Researcher: The target is an Rdx family protein from Chloroflexota, possibly just one domain of it, and the binder is a nanobody.

Target: MTDIPLQAQKHTVSIEYCVPCDYSQQALAVSEALVRDYQHLIDRLEFVMGSKGTFDVTVDDTVIFSKAEQKRFPEDGEVLELFEKAMGRQVEKYPRD

Starting nanobody, numbered sequentially along the chain: QVQLVESGGGLVQAGGSLRLSCAASGFTDDDLHMYWYRQAPGKEREWVAAIYSSGGSTRYADSVKGRFTISRDNAKNTVYLQMNSLKPEDTAVYYCNVIDIERGRGMKSYWGQGTQVTVSA

Predicted starting complex, target first:
Amino acid sequence: MTDIPLQAQKHTVSIEYCVPCDYSQQALAVSEALVRDYQHLIDRLEFVMGSKGTFDVTVDDTVIFSKAEQKRFPEDGEVLELFEKAMGRQVEKYPRD
Amino acid sequence: QVQLVESGGGLVQAGGSLRLSCAASGFTDDDLHMYWYRQAPGKEREWVAAIYSSGGSTRYADSVKGRFTISRDNAKNTVYLQMNSLKPEDTAVYYCNVIDIERGRGMKSYWGQGTQVTVSA
């Protein structure tokens, strides 16, 4: 059984990606990582079907990763690090054992 | 106000080593995600390595994995890139990068001026 309290503040995560560019695999990979490790801190995860080469990850109203700024896609595990920093406190990953 | 200053670049023979430093100042948060990028002549800037905030991990581009090590000294607010087994294709200007997230303003990227690394055959 887990010790992590379920009453922790919950967040909205948004992943906007360019549909004509077919950035769908990158968007799905980011969503999988977030859900598996932090579903207990997220009450809404949204895909925003965008355009013009976008790939942005937003927590609540704050962009935490932008392809336009970084000039690349996120690396494996990077969005988790950015999410953890955005929480402003140490957080525990979803327990599975 | 905010500054990133790289140092440690130079000319080295293939197989050699260099250690780059990036001193950060003017940031109000002293526990930032910090990155190294590089740009070879005529090519796009590419990501090389990342070190995430305290307790975070390190990540590397496949082309440098096993040869480069990123580390930091939070007391000096400085990030390092230890580059071993250097190859001519590592020749580039190396840039330190910090991404700062400001409430109501979004992401802001800060870059140093860069330090030249040249690896001769």

Where does it sit?

Modeller: Against a strand and the nearby helices and loops. The nanobody's CDR1 and CDR2 meet target E78, E81 and K85, its framework meets R72 and E75, and its CDR3 lies along T62 to Q70. Every structure and binding verdict here is computed, with no measurement behind it.

Researcher: What does D31→M + S109→Y do to the nanobody?

Modeller: The mutant is predicted to bind worse. In the template, our best design so far, D31 hydrogen-bonds through its backbone to target K85, and S109 rests against target E69. The mutant has no reliable pose, so neither mutation can be singled out.

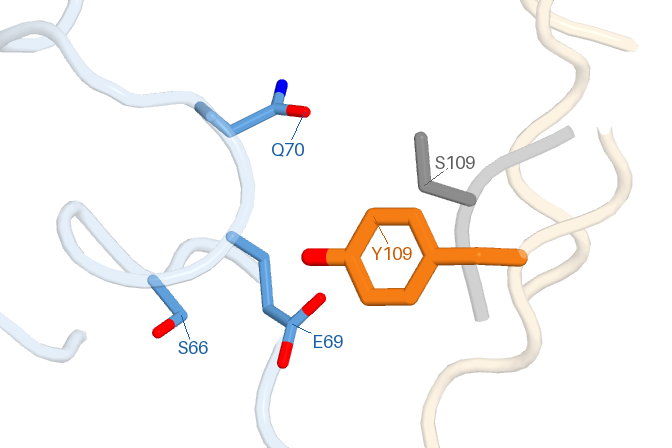
S109→Y near target S66, E69 and Q70, with the old side chain gray, the new one orange and target residues blue. Throughout, dashed lines are the polar contacts of just the one model drawn; a bond that most other predictions lack is treated as absent in the text.

Researcher: And R103→L, in CDR3?

Modeller: It is predicted to bind better and becomes the template. The arginine has no stable contact, whereas leucine nestles against target V59, T62, A86 and M87 and makes a backbone-to-backbone hydrogen bond with A86. This largely nonpolar patch probably suits a greasy side chain more than a charged one.

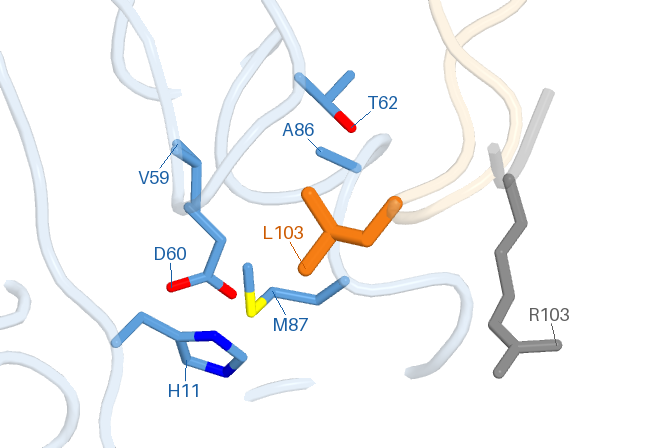
R103→L near target V59, T62, A86 and M87, with the old binder laid onto the new pose.

Researcher: What about I101→V?

Modeller: We expect a stronger binder, so valine stays. Both residues touch target I64 and A86, but valine trades L82 for K85. Being a carbon smaller, it may fit more easily between strand and helix.

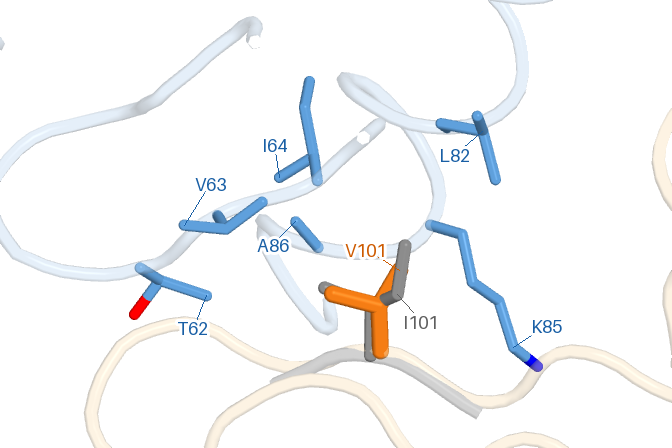
I101→V among target I64, L82, K85 and A86.

Researcher: V101→W + L103→F?

Modeller: That is predicted to bind far worse, and is dropped. Both template residues sit against target A86 and its neighbours, while the mutant finds no convincing placement. The rings may be too bulky, though either could be responsible.

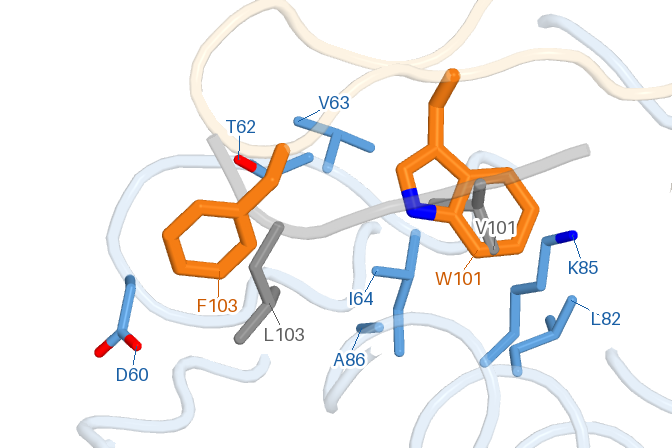
V101→W + L103→F near target T62, I64, K85 and A86.

Researcher: How does Y52→I + G106→I fare?

Modeller: A much weaker binder is expected, so the template stands. Y52 in CDR2 lies against target E78 and E81, and G106 in CDR3 grazes T62. The mutant's pose is too uncertain to read. Losing the ring or crowding the glycine's turn could each hurt.

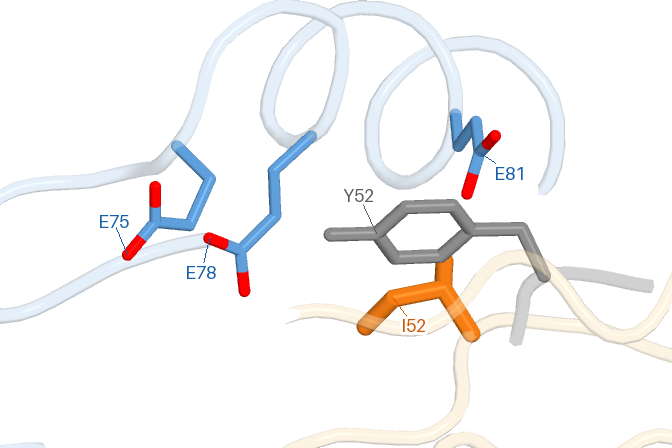
Y52→I near target E75, E78 and E81.

Researcher: And I99→V, in CDR3?

Modeller: It is predicted to bind worse, and isoleucine remains. Either residue only brushes target Q70 and L82, so the contacts don't explain the decline.

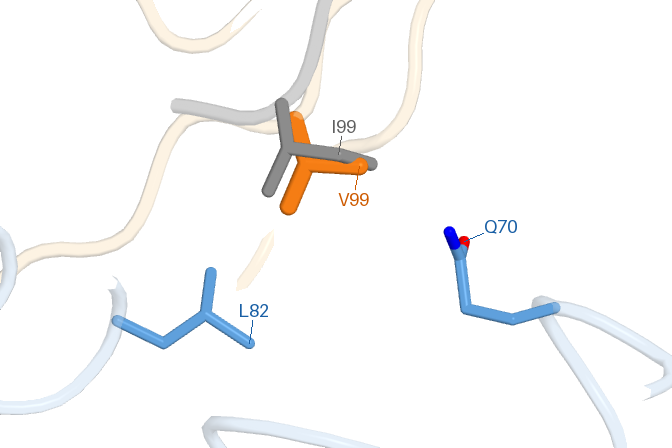
I99→V near target Q70 and L82.

Researcher: What happens with H33→I + S54→R?

Modeller: This mutant is expected to be a stronger binder, and both mutations carry forward. In CDR1, position 33 gives up its packing and hydrogen bond with target E81, keeps K85 and picks up the nonpolar L82. Position 54 also loses a hydrogen bond to E81, and the arginine finds no lasting partner. Nanobody D31 and Y52 gain backbone hydrogen bonds to target R89. Better nonpolar packing may help, but the credit can't be divided.

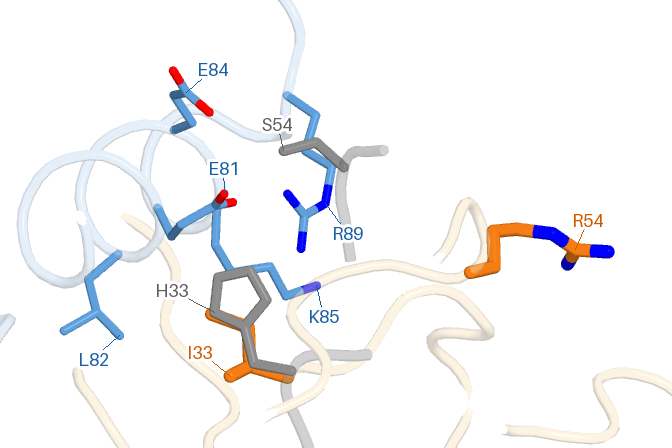
H33→I + S54→R near target E81, L82, K85 and R89.

Researcher: L32→K + I33→F + I99→V?

Modeller: The prediction is worse binding, so none is kept. Position 32 stays off the target, V99 still only skims it, and F33 adds contact with target E81. Nanobody D100 gains a salt bridge to target K85, but D31 loses its hold on R89. I99→V is unfavorable alone in an earlier template and may contribute here.

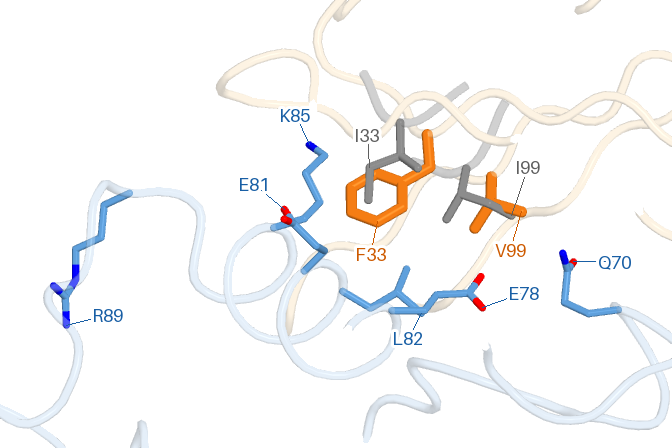
I33→F + I99→V near target Q70, E81, L82 and K85.

Researcher: What does L103→A do?

Modeller: It is predicted to bind much worse, and leucine stays. Alanine merely grazes target T62, losing the packing on V59, A86 and M87 and the backbone bond to A86. That suggests the side chain must be long enough to reach the patch and hold the loop there.

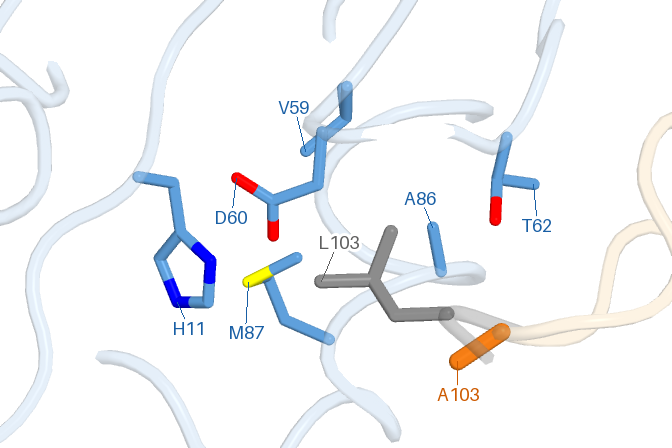
L103→A near target V59, T62, A86 and M87.

Researcher: And I33→F + E102→D?

Modeller: We expect a far weaker binder and keep the template. F33 reaches target E81 and R89 as well as L82 and K85. In CDR3, however, the shorter D102 loses a light touch on target A86, V101 loses its packing there, and L103 loses its backbone bond. A displaced loop is a plausible cause, though neither mutation is isolated.

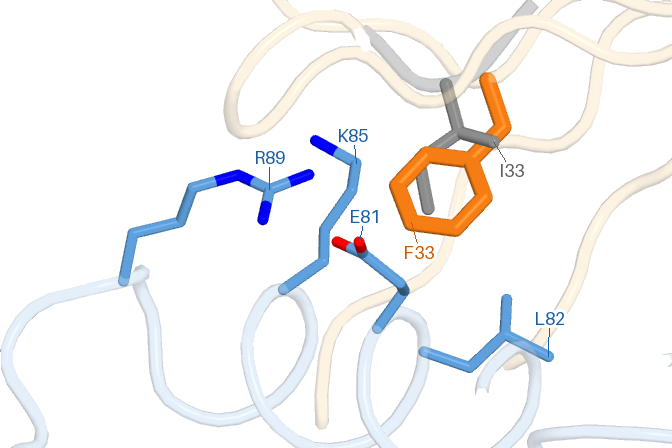
I33→F near target E81, L82, K85 and R89.

Researcher: How about Y52→F + S53→P + M107→L?

Modeller: Predicted binding is about the same, so the template is unchanged. F52 still lies on target E78 and E81 and adds G77, P53 brushes E81 instead of R89, and L107 touches I64 as methionine does. The tyrosine's hydroxyl seems dispensable, at least in this combination.

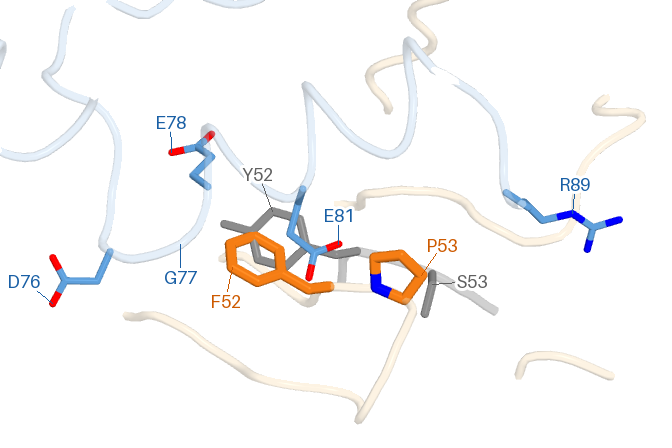
Y52→F + S53→P near target G77, E78, E81 and R89.

Researcher: M107→R, then?

Modeller: It is expected to bind about equally well and isn't adopted. Methionine touches only target I64. Arginine lies along V63 and I64, hydrogen-bonds to Q70 and the I64 backbone, and forms a salt bridge with E69. Meanwhile nanobody D31 loses its contacts with target R89, which may offset those gains.

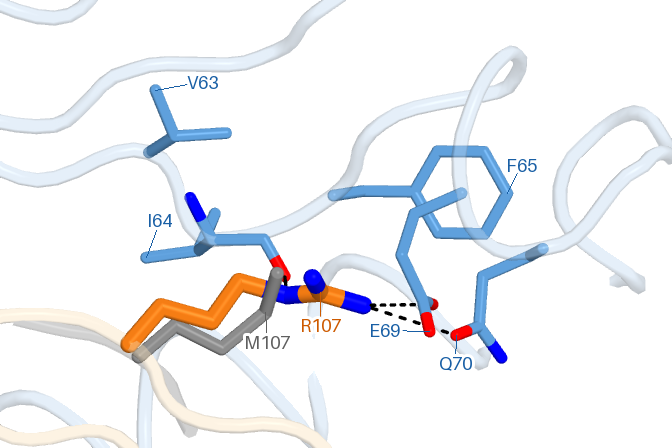
M107→R near target V63, I64, E69 and Q70.

Researcher: What about I33→F + S53→P + M107→R?

Modeller: Together they are predicted to bind better, giving a new template. R107 makes the same contacts as before, F33 adds target E81 to L82 and K85, and P53 sits lightly by E81. Nanobody Y37 and I99 now press on target Q70, although D31 again lets go of R89. Since R107 alone makes no clear difference, the gain seems to need one or both partners.

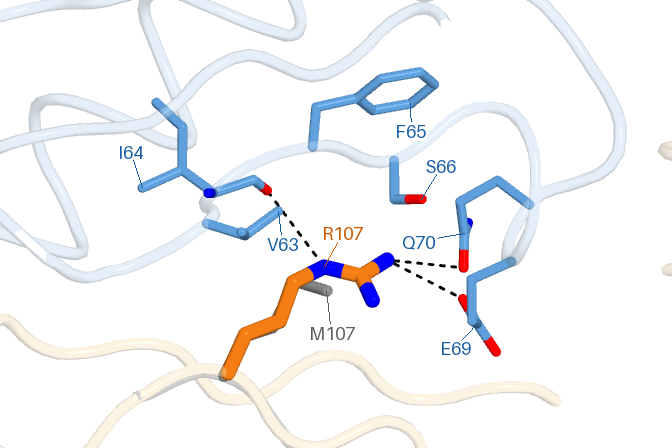
M107→R beside target V63, I64, E69 and Q70.

Researcher: And Y52→N + G104→S?

Modeller: That mutant is predicted to bind far worse and is set aside. N52 hydrogen-bonds to target E81 but loses the ring's contact with E78, and S104 loses glycine's faint touch on T62. Nanobody S57 and R59 also gain polar contacts with E81, evidently without compensating. The missing ring may matter, but so may glycine's backbone freedom.

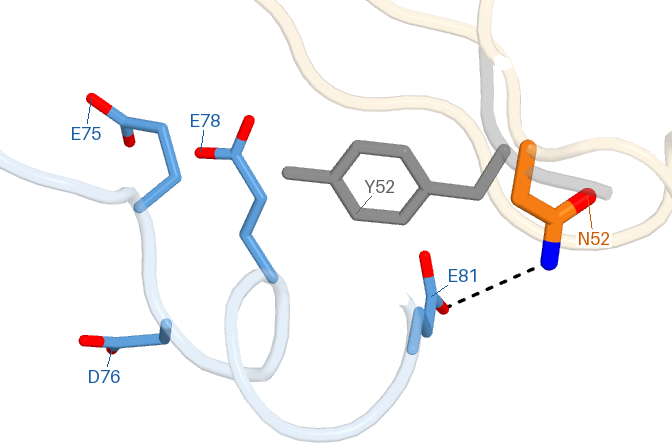
Y52→N near target E78 and E81.

Researcher: M34→G + I99→V?

Modeller: A stronger binder is expected, and both mutations join the template. Neither residue at 34 holds the target, and V99 touches target Q70 less than isoleucine does. The gains lie elsewhere: nanobody Y35 packs against target E78, R45 against K71, and N97 hydrogen-bonds to Q70. The effect looks indirect, and valine's earlier results suggest it depends on context.

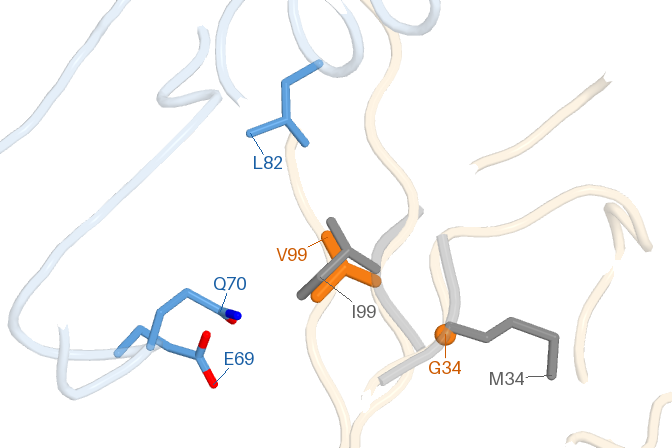
I99→V + M34→G near target E69, Q70 and L82.

Researcher: What does F33→L do?

Modeller: It is predicted to bind far worse, so phenylalanine stays. The ring spans target E81, L82 and K85, while leucine reaches only L82, and nanobody R45 loses target K71. In this template, the broad ring probably helps seat the nanobody on the helix.

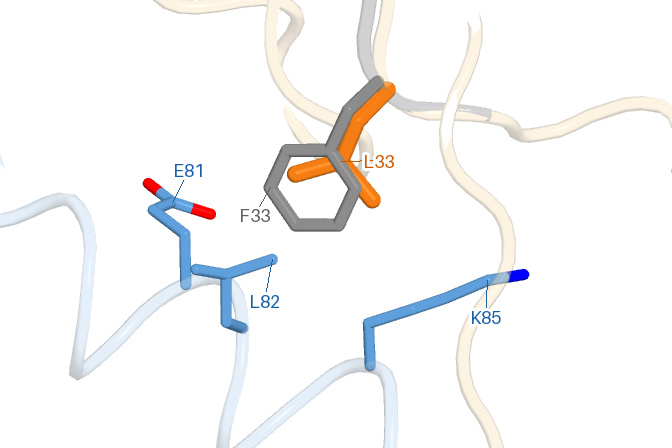
F33→L near target E81, L82 and K85.

Researcher: Which design comes out best overall?

Modeller: The one carrying H33→F + M34→G + S53→P + S54→R + I99→V + I101→V + R103→L + M107→R. It is predicted to bind far better than the start, with a confidently modelled interface.

Its sequence: QVQLVESGGGLVQAGGSLRLSCAASGFTDDDLFGYWYRQAPGKEREWVAAIYPRGGSTRYADSVKGRFTISRDNAKNTVYLQMNSLKPEDTAVYYCNVVDVELGRGRKSYWGQGTQVTVSA

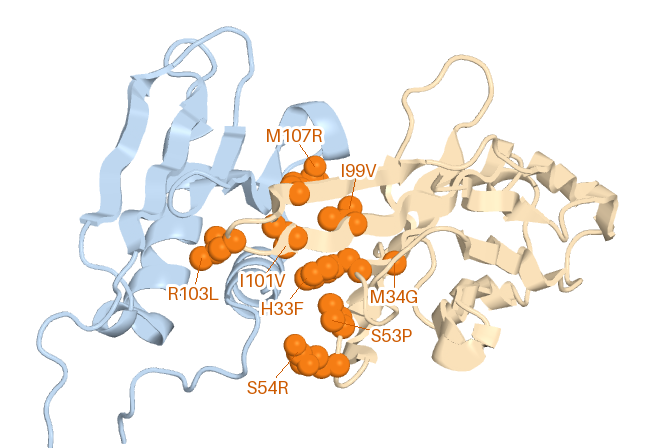
The final complex, with the target pale blue, the binder pale orange and side chains that differ from the start as orange spheres.

Researcher: So what does this target want from a binder?

Modeller: The predictions favor nonpolar side chains of the right size. In the nanobody's CDR3, that means leucine at 103 for the patch around target V59, A86 and M87, and valine at 101 between I64 and A86. Along the target's E78 to K85 helix they favor rings: phenylalanine at 33 in the final setting, and tyrosine or perhaps phenylalanine at 52.

Polar contacts surround these. Nanobody D29 and D100 pair with target K85, Y35 bonds to E78, Y37 to Q70 and R72, and R107 pairs with E69, though that arginine only appears in an improvement alongside other mutations.

The predictions argue against arginine or alanine at 103, leucine at 33, and large rings at 101 and 103 together. With less certainty, since these come in pairs, they also discourage removing the ring at 52, shortening E102, or replacing G104 or G106. Extra hydrogen bonds and salt bridges do not by themselves ensure better predicted binding.